The target is an outer membrane protein from Cyclobacteriaceae: MKNILAIVCLMIGFQMFSYAQETTKISVEGNSELKILPDEALINVSLKEKALKTAEATEGLNQKAAEVTKALKKSGVENYELKADNYYINVNRVYTKGTSKDSGYVASQNLKILVKNTEEDLVKIMEALHANIDMGFQLSFQLSDSKRKEYQDELLRMALLDAKSKAMTIANTLDLGAITVQEVIYGSGGNIYQPKVYRNEAMMVSADNQRTAPTIQPDEQTLSDQIKVVFTFSKE

The starting nanobody, numbered sequentially along its chain: QVQLVESGGGLVQPGRSLRLSCAASGYSVSDKVMAWYRQAPGKQRELVASIKSSGKTNYADSVKGRFTISRDNGKNTVYLQMNSLKPEDTAVYYCNVPYRNYWGQGTQVTVSS

Computed backbone of the complex, before any changes:
């Protein structure tokens, strides 16, 4: 009889202790922001060649790719990366009066030129391309992988510190005690940088009729991140 | 030091011709894009003509068929031949190196009856 009563009292006390452990929670959003300059430039050259035969379309496309490579060599810049991207060939179909006819083939490809020195090397490459190729190209600025990772880590750290600072201010103002992290919710927030694209109209090749001389400088970009942290409070 | 010096401007009657010259020093005009711009009083500076290393040219619609850009690599000089001049062509004309923001001081062209 005494041992059963002691067990029952212990079980009741355990449940009441569980209810007494329900504590005040707060969900806090931490925010962070950095203003940065991009450290890389990306030039996209669009290649296209029409011909009656696929072999001719491909050869013409390859000749245009060689012109880009030759222009890059004339720049005197060695520190760049060149990649071919999105190669495909389609039937050139002409639709006339409710019928369609095959009118040869179109071969297409993008050449991507990554320039890590966005100052003199970029100017030399842009000069050489504008002077020596007739194809359209566009310029954008971006972060290198290493810089992007560095800024992502810094933005996350700053967002966590912001969330902690807000929780501490709340705890102190409302006399709630020490803060304890209960939950961290990440992956719902950061802004993705959308780089400006400088098309032929903004460059000398396409803006010859409308603009002053082109200049090439990266704009400062704002990167941000956010994180949600759930805190509990304990009095000591 | 890059220097661009325009010359050959002046006062002419409508229908006449002028040839502008841009002598470059400290910068080679060969294998480059070179351009002529003009600025009329109270207006923005506008592109008139450009020339690529291949000799391929581009012109503003307002001057097509009347103006011709050319280059003499041996003299490091760019020219603008302006035929059938109109009062609307009155402006200061500038030689320019694209992407480098190099400009000459300009030469005045005035077309007046």
């Amino acid at each position: 009889m005494k041992n059963i009563l002691a067990i029952v009292c212990l079980m009741i006390g355990f449940q009441m202790f569980s209810y007494a452990q329900e504590t005040t929670k707060i969900s806090v959003e931490g925010n962070s922001e950095l203003k940065i300059l991009p450290d890389e430039a990306l030039i996209n050259v669009s290649l296209k060649e029409k011909a009656l035969k696929t072999a001719e379309a491909t050869e013409g496309l390859n000749q245009k790719a060689a012109e880009v490579t030759k222009a890059l060599k004339k720049s005197g810049v060695e520190n760049y990366e060149l990649k071919a991207d999105n190669y495909y060939i389609n039937v050139n179909r002409v639709y006339t009066k409710g019928t369609s006819k095959d009118s040869g083939y179109v071969a297409s490809q993008n050449l991507k030129i990554l320039v890590k020195n966005t100052e003199e090397d970029l100017v030399k490459i842009m000069e050489a391309l504008h002077a020596n190729i007739d194809m359209g190209f566009q310029l954008s600025f971006q972060l290198s992988d290493s810089k992007r990772k560095e800024y992502q880590d810094e933005l996350l750290r700053m967002a966590l510190l912001d969330a902690k600072s807000k929780a501490m201010t709340i705890a102190n103002t409302l006399d709630l005690g020490a803060i304890t992290v209960q939950e961290v919710i990440y992956g719902s927030g950061g802004n993705i940088y959308q780089p400006k694209v400088y098309r032929n109209e903004a460059m000398m090749v396409s803006a010859d009729n409308q603009r002053t001389a082109p200049t090439i400088q990266p704009d400062e970009q704002t990167l941000s991140d956010q994180i949600k942290v759930v805190f509990t409070f304990s009095k000591e | 030091q890059v220097q661009l010096v325009e010359s050959g401007g002046g006062l002419v009657q409508p229908g006449r011709s002028l040839r502008l010259s841009c002598a470059a020093s400290g910068y080679s005009v060969s294998d480059k894009v070179m351009a002529w711009y003009r600025q009329a009083p109270g207006k923005q500076r506008e592109l008139v003509a450009s020339i690529k290393s291949s000799g391929k040219t581009n012109y503003a619609d307002s001057v097509k068929g009347r103006f011709t850009i050319s280059r003499d690599n041996g003299k490091n000089t760019v020219y603008l031949q302006m035929n059938s001049l109109k009062p609307e062509d009155t402006a200061v004309y500038y030689c320019n190196v694209p992407y480098r923001n190099y400009w000459g001081q300009g030469t005045q062209v005035t077309v007046s009856s």

All structures and binding effects here are computed, and only experiments could confirm them.

The first variant is Val33Ile+Ser53Arg+Asn58Val. In the binder, CDR1's Val33 rests against target His130 and Ala131, CDR2's Ser53 hydrogen-bonds to target Ala131 and Asn132, and Asn58 makes no lasting contact. Against the starting design, its predicted binding is judged far worse. No reliable pose emerges, perhaps because larger side chains crowd the target helix. The start remains the running best.

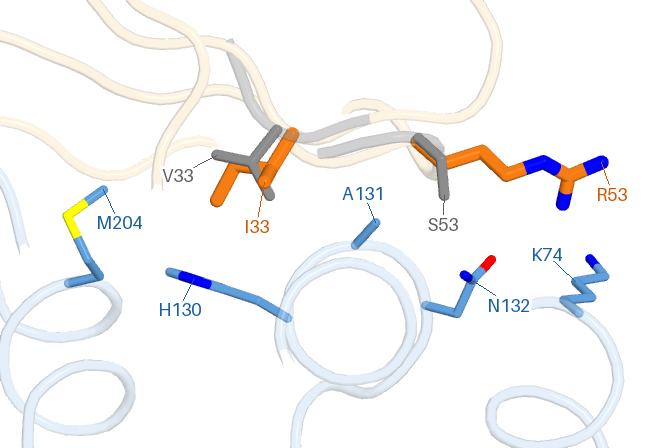
Ser53Arg and Val33Ile near target His130, Ala131 and Asn132, with old side chains gray, new ones orange and target residues blue. The close-ups each come from a single predicted structure, whose polar contacts are dashed; a bond that most other predictions lack is treated as absent in the text.

Ser54Thr+Asn96Leu+Tyr99Lys changes two marginal contacts plus CDR3's Tyr99, which nestles among target Met126, Glu127, His130, Met203, Pro214 and Ile216. This seems to hurt predicted binding badly. The model cannot place the binder with confidence, and a charged lysine probably suits that largely nonpolar pocket poorly.

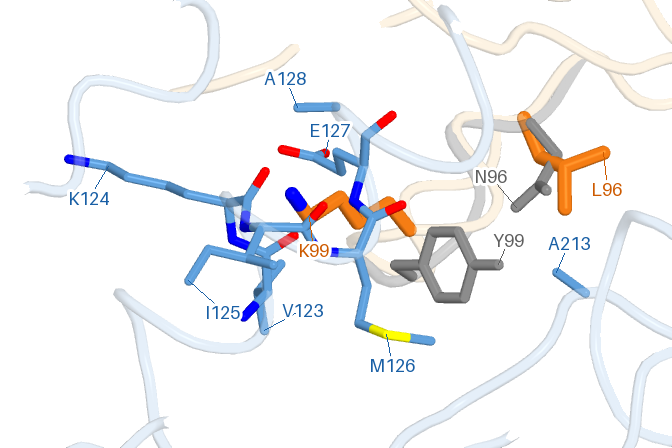
Tyr99Lys and Asn96Leu laid onto the earlier pose, near target Met126, Glu127 and Ala213.

In Tyr27Arg+Val33Gln+Val97Tyr, the binder gives up Tyr27, which hydrogen-bonds to target Glu127, Val97, which grazes it, and Val33 beside target His130. The modelled complex appears much less stable than the running best. It has no settled pose, so crowding from the two enlarged valine positions is only a guess.

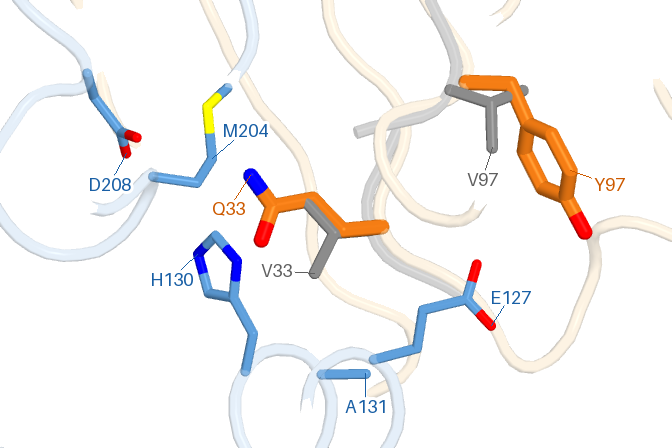
Val33Gln and Val97Tyr laid onto the earlier pose, near target Glu127, His130 and Ala131.

Val33Ser+Ser53Ala+Tyr99Phe alters the valine against target His130, the serine bonded to target Ala131 and Asn132, and the pocket tyrosine, which also hydrogen-bonds to His130. Edited this way, the binder is predicted to bind more strongly, and it becomes the running best.

Ser33 now hydrogen-bonds to target His130, Ala53 lies against target Ala131 and keeps the backbone bond to it, and Phe99 retains most of the pocket contacts. Elsewhere, binder Gln44 meets target Asp208, while binder Lys52 loses its salt bridge to target Asp134 and gains a bond to the His130 backbone. Serine may take over the polar role at His130 while phenylalanine fills the pocket, but no substitution can be credited alone.

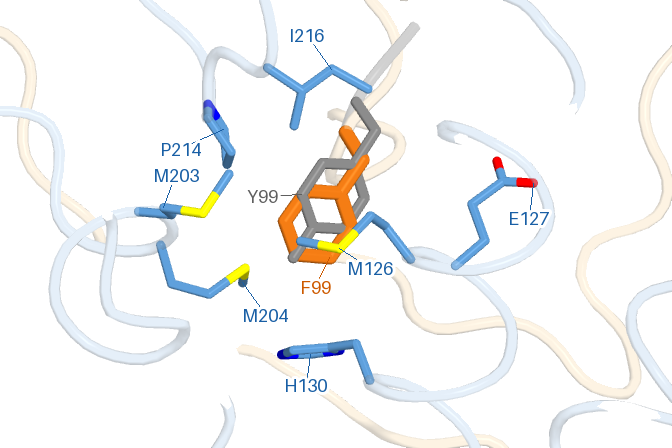
Tyr99Phe among target Met126, Glu127, His130, Met203 and Pro214.

Tyr27Phe+Asn96Ser+Phe99Pro replaces the tyrosine bonded to target Glu127, an asparagine brushing target Ala213 and Pro214, and the pocket ring. Should it be adopted, the target is expected to be held far more weakly. No dependable pose is found. Proline lacks both an aromatic ring and a backbone NH, and may also bend CDR3.

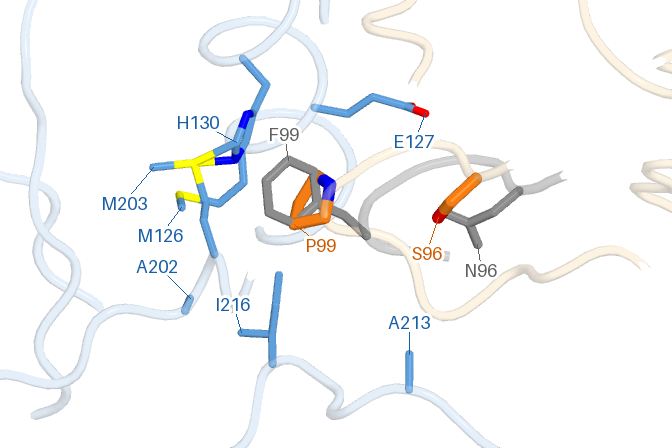
Phe99Pro and Asn96Ser near target Met126, His130, Met203 and Ala213.

Ser33His+Ala53Leu+Phe99Leu enlarges the small residues facing target His130 and Ala131 and makes the pocket residue aliphatic. For this variant, the computed affinity declines sharply. The binding geometry is left uncertain, plausibly from too much bulk against the helix and too little flat surface in the pocket.

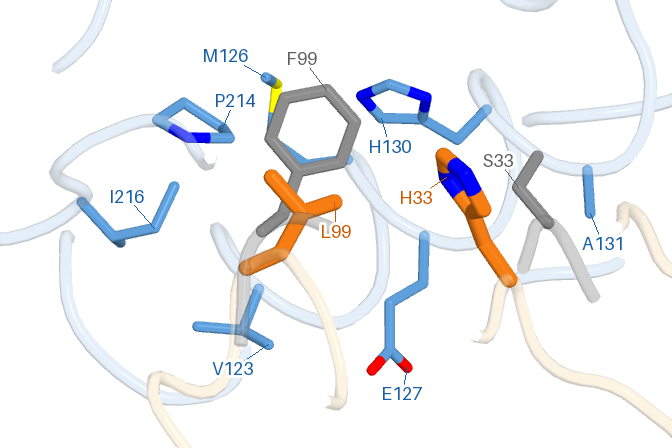
Phe99Leu and Ser33His near target Met126, Glu127, His130 and Ala131.

Asp31Tyr+Val97Tyr+Phe99Leu swaps the pocket ring along with two residues that only skim target Ala131 and Glu127. Compared with the running best, its modelled binding is judged far worse, and no trustworthy pose results. Rings added nearby apparently cannot replace the one at 99, though they may also do harm themselves.

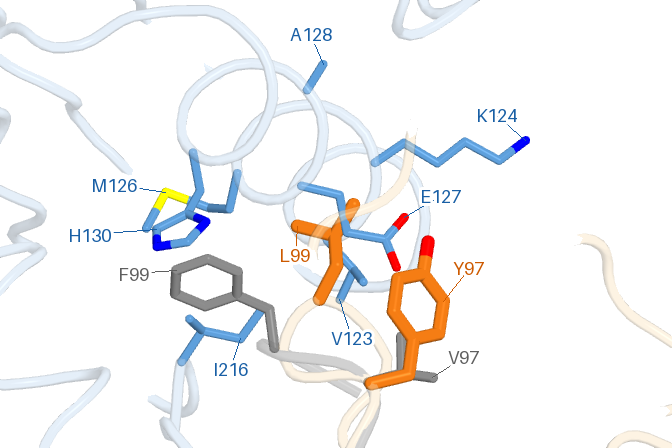
Phe99Leu and Val97Tyr laid onto the earlier pose, near target Met126, Glu127 and His130.

Ser33Asn+Pro98Phe+Arg100Asp changes the serine bonded to target His130, the proline against target Met204, and the arginine that forms salt bridges with target Glu120 and Glu127. In the prediction, this seems to hurt binding severely. The binder finds no convincing placement. Aspartate would likely repel both glutamates, and losing the proline could reshape the loop.

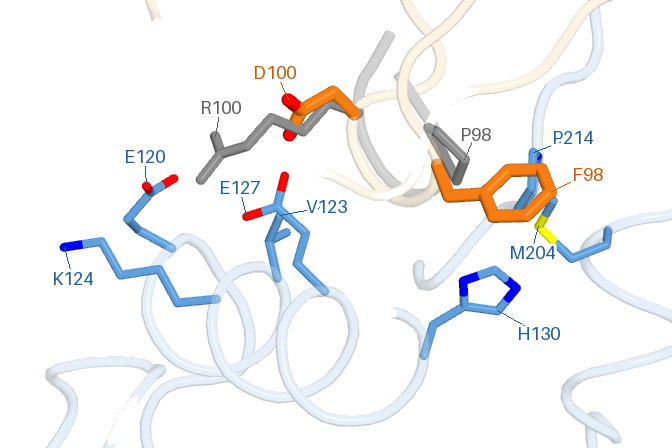
Arg100Asp and Pro98Phe laid onto the earlier pose, near target Glu120, Glu127 and Met204.

Tyr27Leu+Asp31Trp+Ser50Arg replaces the tyrosine bonded to target Glu127 and two residues in faint contact with target Ala131 and Met204. Carrying these, the modelled complex appears far less stable than the running best.

The pose shifts. Leu27 has no steady partner, Trp31 only grazes the target, and Arg50 leans on target His130. Binder Lys32 gains a salt bridge to target Glu127, but framework Tyr37 and Leu47 let go of target Met204, and Gln44 leaves target Asp208. Those losses probably outweigh the new contacts.

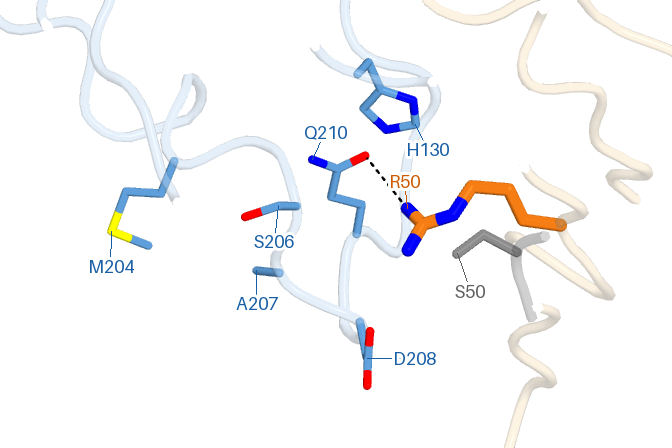
Ser50Arg near target His130, Met204 and Asp208.

Lys32Ile+Ser54Phe+Asn101Glu lies at the rim, where binder Lys32 and Ser54 just reach target Ala131 and Asn101 has no regular partner. With these substitutions, the binder is predicted to bind about as strongly, so they are not carried forward. Ile32 meets target Glu127, Phe54 covers target Ala131, Asn132 and Ile133, and Glu101 brushes target Thr212, while binder Gln44 loses target Asp208. Extra contact at the rim seems to bring no net benefit here.

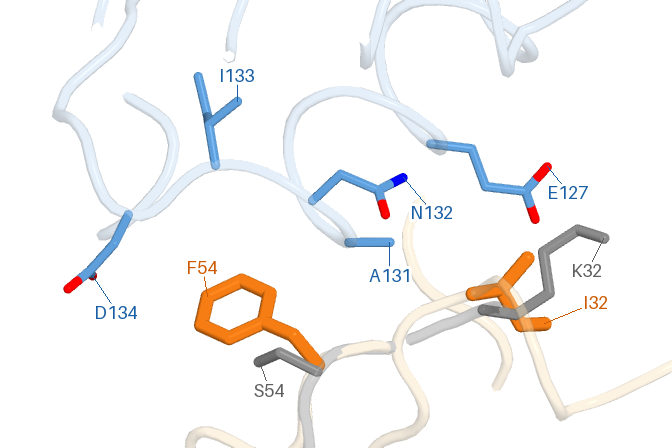
Ser54Phe and Lys32Ile near target Glu127, Ala131, Asn132 and Ile133.

Tyr27Arg+Ser33Thr+Arg100Trp replaces both polar partners of target Glu127 and adds a methyl group beside target His130. Were it adopted, the predicted hold on the target would be much weaker. No clear pose forms. Tryptophan cannot make salt bridges, and an arginine at 27 apparently does not compensate.

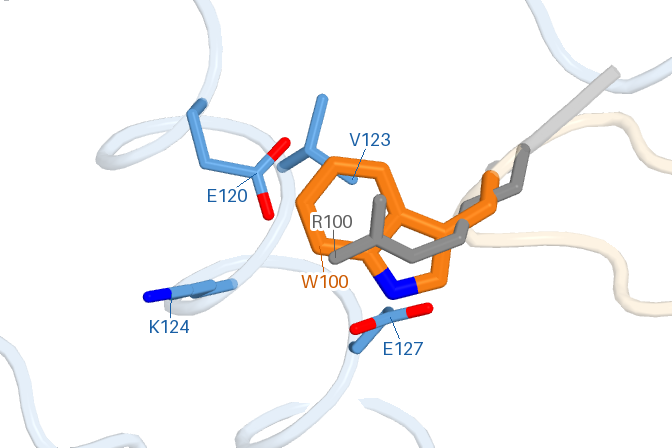
Arg100Trp laid onto the earlier pose, near target Glu120, Val123, Lys124 and Glu127.

Lys52Tyr+Ser54Trp+Lys56Tyr is confined to CDR2, where Lys52 bonds to the target backbone at His130 and Ile133, Ser54 skims target Ala131, and Lys56 pairs with target Asp134. Predicted affinity declines steeply, leaving no reliable pose. Since a ring at 54 is tolerated in an earlier variant, losing the lysines is the likelier cause, although tryptophan is bulkier.

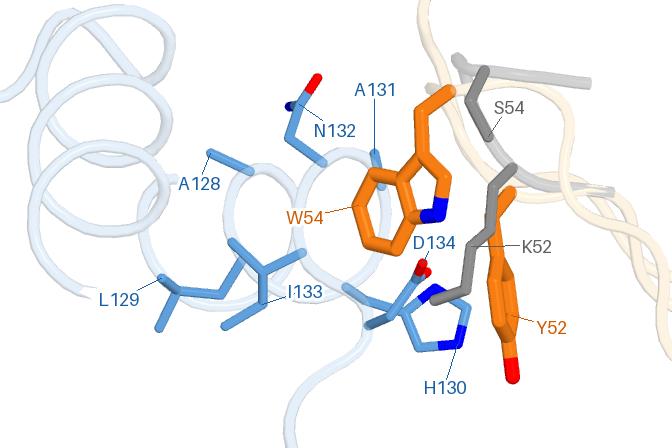
Ser54Trp and Lys52Tyr laid onto the earlier pose, near target His130, Ile133 and Asp134.

In Ser28Thr+Ser50Tyr+Ser54Thr, the old Ser28 has no stable contact, while Ser50 and Ser54 lightly touch target Met204 and Ala131, respectively. Set against the running best, its computed binding is judged better, and all three substitutions are carried forward.

Tyr50 lies against both target His130 and Met204, Thr54 meets target Asn132, and binder Lys52 gains contact with target Ala131. Thr28 still has no partner. A ring spanning two target helices is an attractive explanation, but the tyrosine is not tested alone.

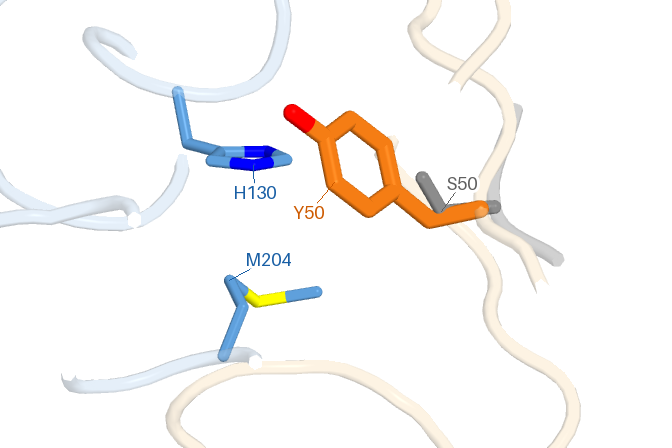
Ser50Tyr with target His130 and Met204.

Asp31Leu+Ser33Ala+Arg100Phe removes an aspartate at the edge of target Ala131, the hydroxyl facing target His130, and the arginine paired with target Glu120 and Glu127. This seems to hurt predicted binding greatly. There is no dependable pose to inspect, but the lost salt bridges and hydrogen bond are reasonable suspects.

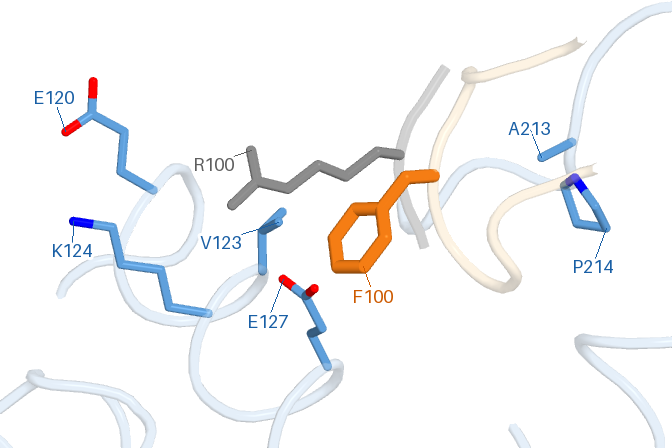
Arg100Phe near target Glu120, Val123 and Glu127.

Ala35Val+Tyr50Leu+Arg100Tyr changes an alanine just touching target Met204, the ring across target His130 and Met204, and the same salt-bridging arginine. The modelled complex appears much less stable than the running best.

The binder shifts, and neither Val35 nor Leu50 keeps a steady contact. Tyr100 still lies against target Val123 and Glu127, without the salt bridges. Binder Lys32 pairs with Glu127 instead, but binder Tyr27 and Tyr37 lose their hydrogen bonds. Packing alone may be insufficient at 100, though the lost ring at 50 could matter as much.

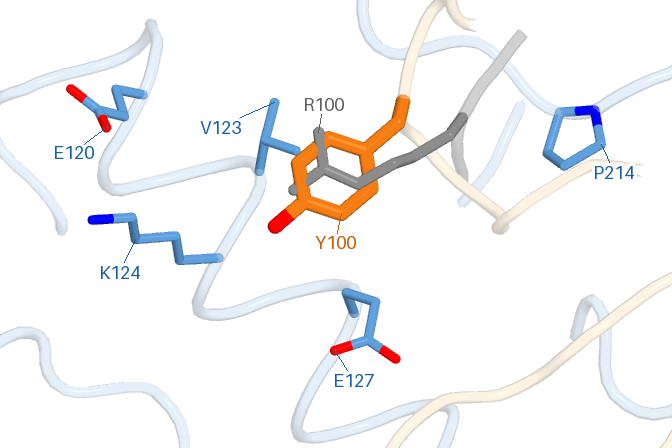
Arg100Tyr near target Glu120, Val123 and Glu127.

Lys52Tyr+Val97Ile+Phe99Tyr alters the lysine bonded to the target backbone, the valine grazing target Glu127, and the pocket ring. So edited, the binder is predicted to bind far less strongly, and its pose is unresolved. Tyr99 is accommodated in the starting design, so suspicion falls more on Lys52Tyr or Val97Ile.

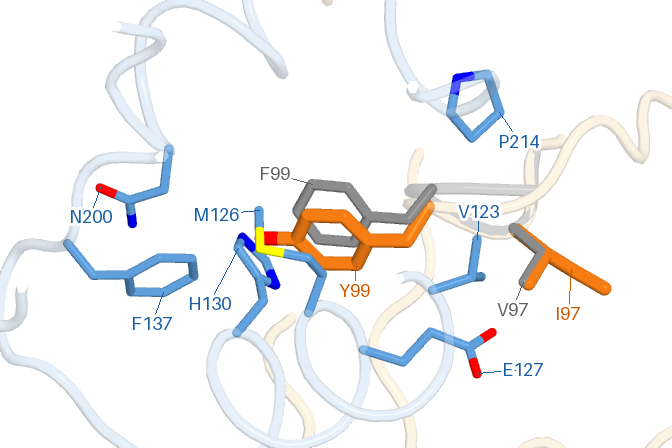
Phe99Tyr and Val97Ile laid onto the earlier pose, near target Met126, Glu127 and His130.

The best design overall carries Ser28Thr+Val33Ser+Ser50Tyr+Ser53Ala+Ser54Thr+Tyr99Phe: QVQLVESGGGLVQPGRSLRLSCAASGYTVSDKSMAWYRQAPGKQRELVAYIKATGKTNYADSVKGRFTISRDNGKNTVYLQMNSLKPEDTAVYYCNVPFRNYWGQGTQVTVSS

It is predicted to bind far better than the start, with moderate confidence in the modelled interface.

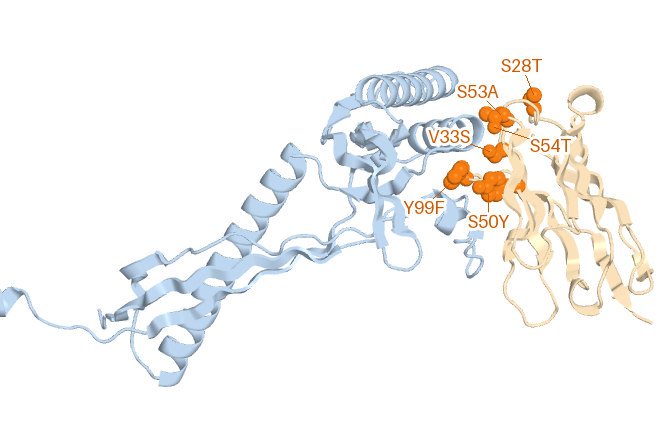
The whole final complex, with the target pale blue, the binder pale orange and side chains that differ from the start as orange spheres.

The predictions favor a binder that grips the target helix from Glu120 to Asn132 while also covering target Met203 and Met204. In CDR3, that means an aromatic ring at 99, phenylalanine in the best design, and arginine at 100 for target Glu120 and Glu127, with binder Tyr27 also bonding to Glu127. Small residues suit binder positions 33 and 53, serine beside target His130 and alanine beside target Ala131. In CDR2, the favored set has tyrosine at 50 across target His130 and Met204, lysine at 52 for the target's backbone carbonyls, and lysine at 56 for target Asp134, while 54 is more permissive. Binder Tyr37, Leu47 and Pro98 complete the hold on Met204.

The predictions disfavor variants with a nonaromatic residue at 99, no positive charge at 52 or 100, or bulk at 33, 53 or 97. Because every variant combines substitutions, each of these preferences is an inference from recurring patterns.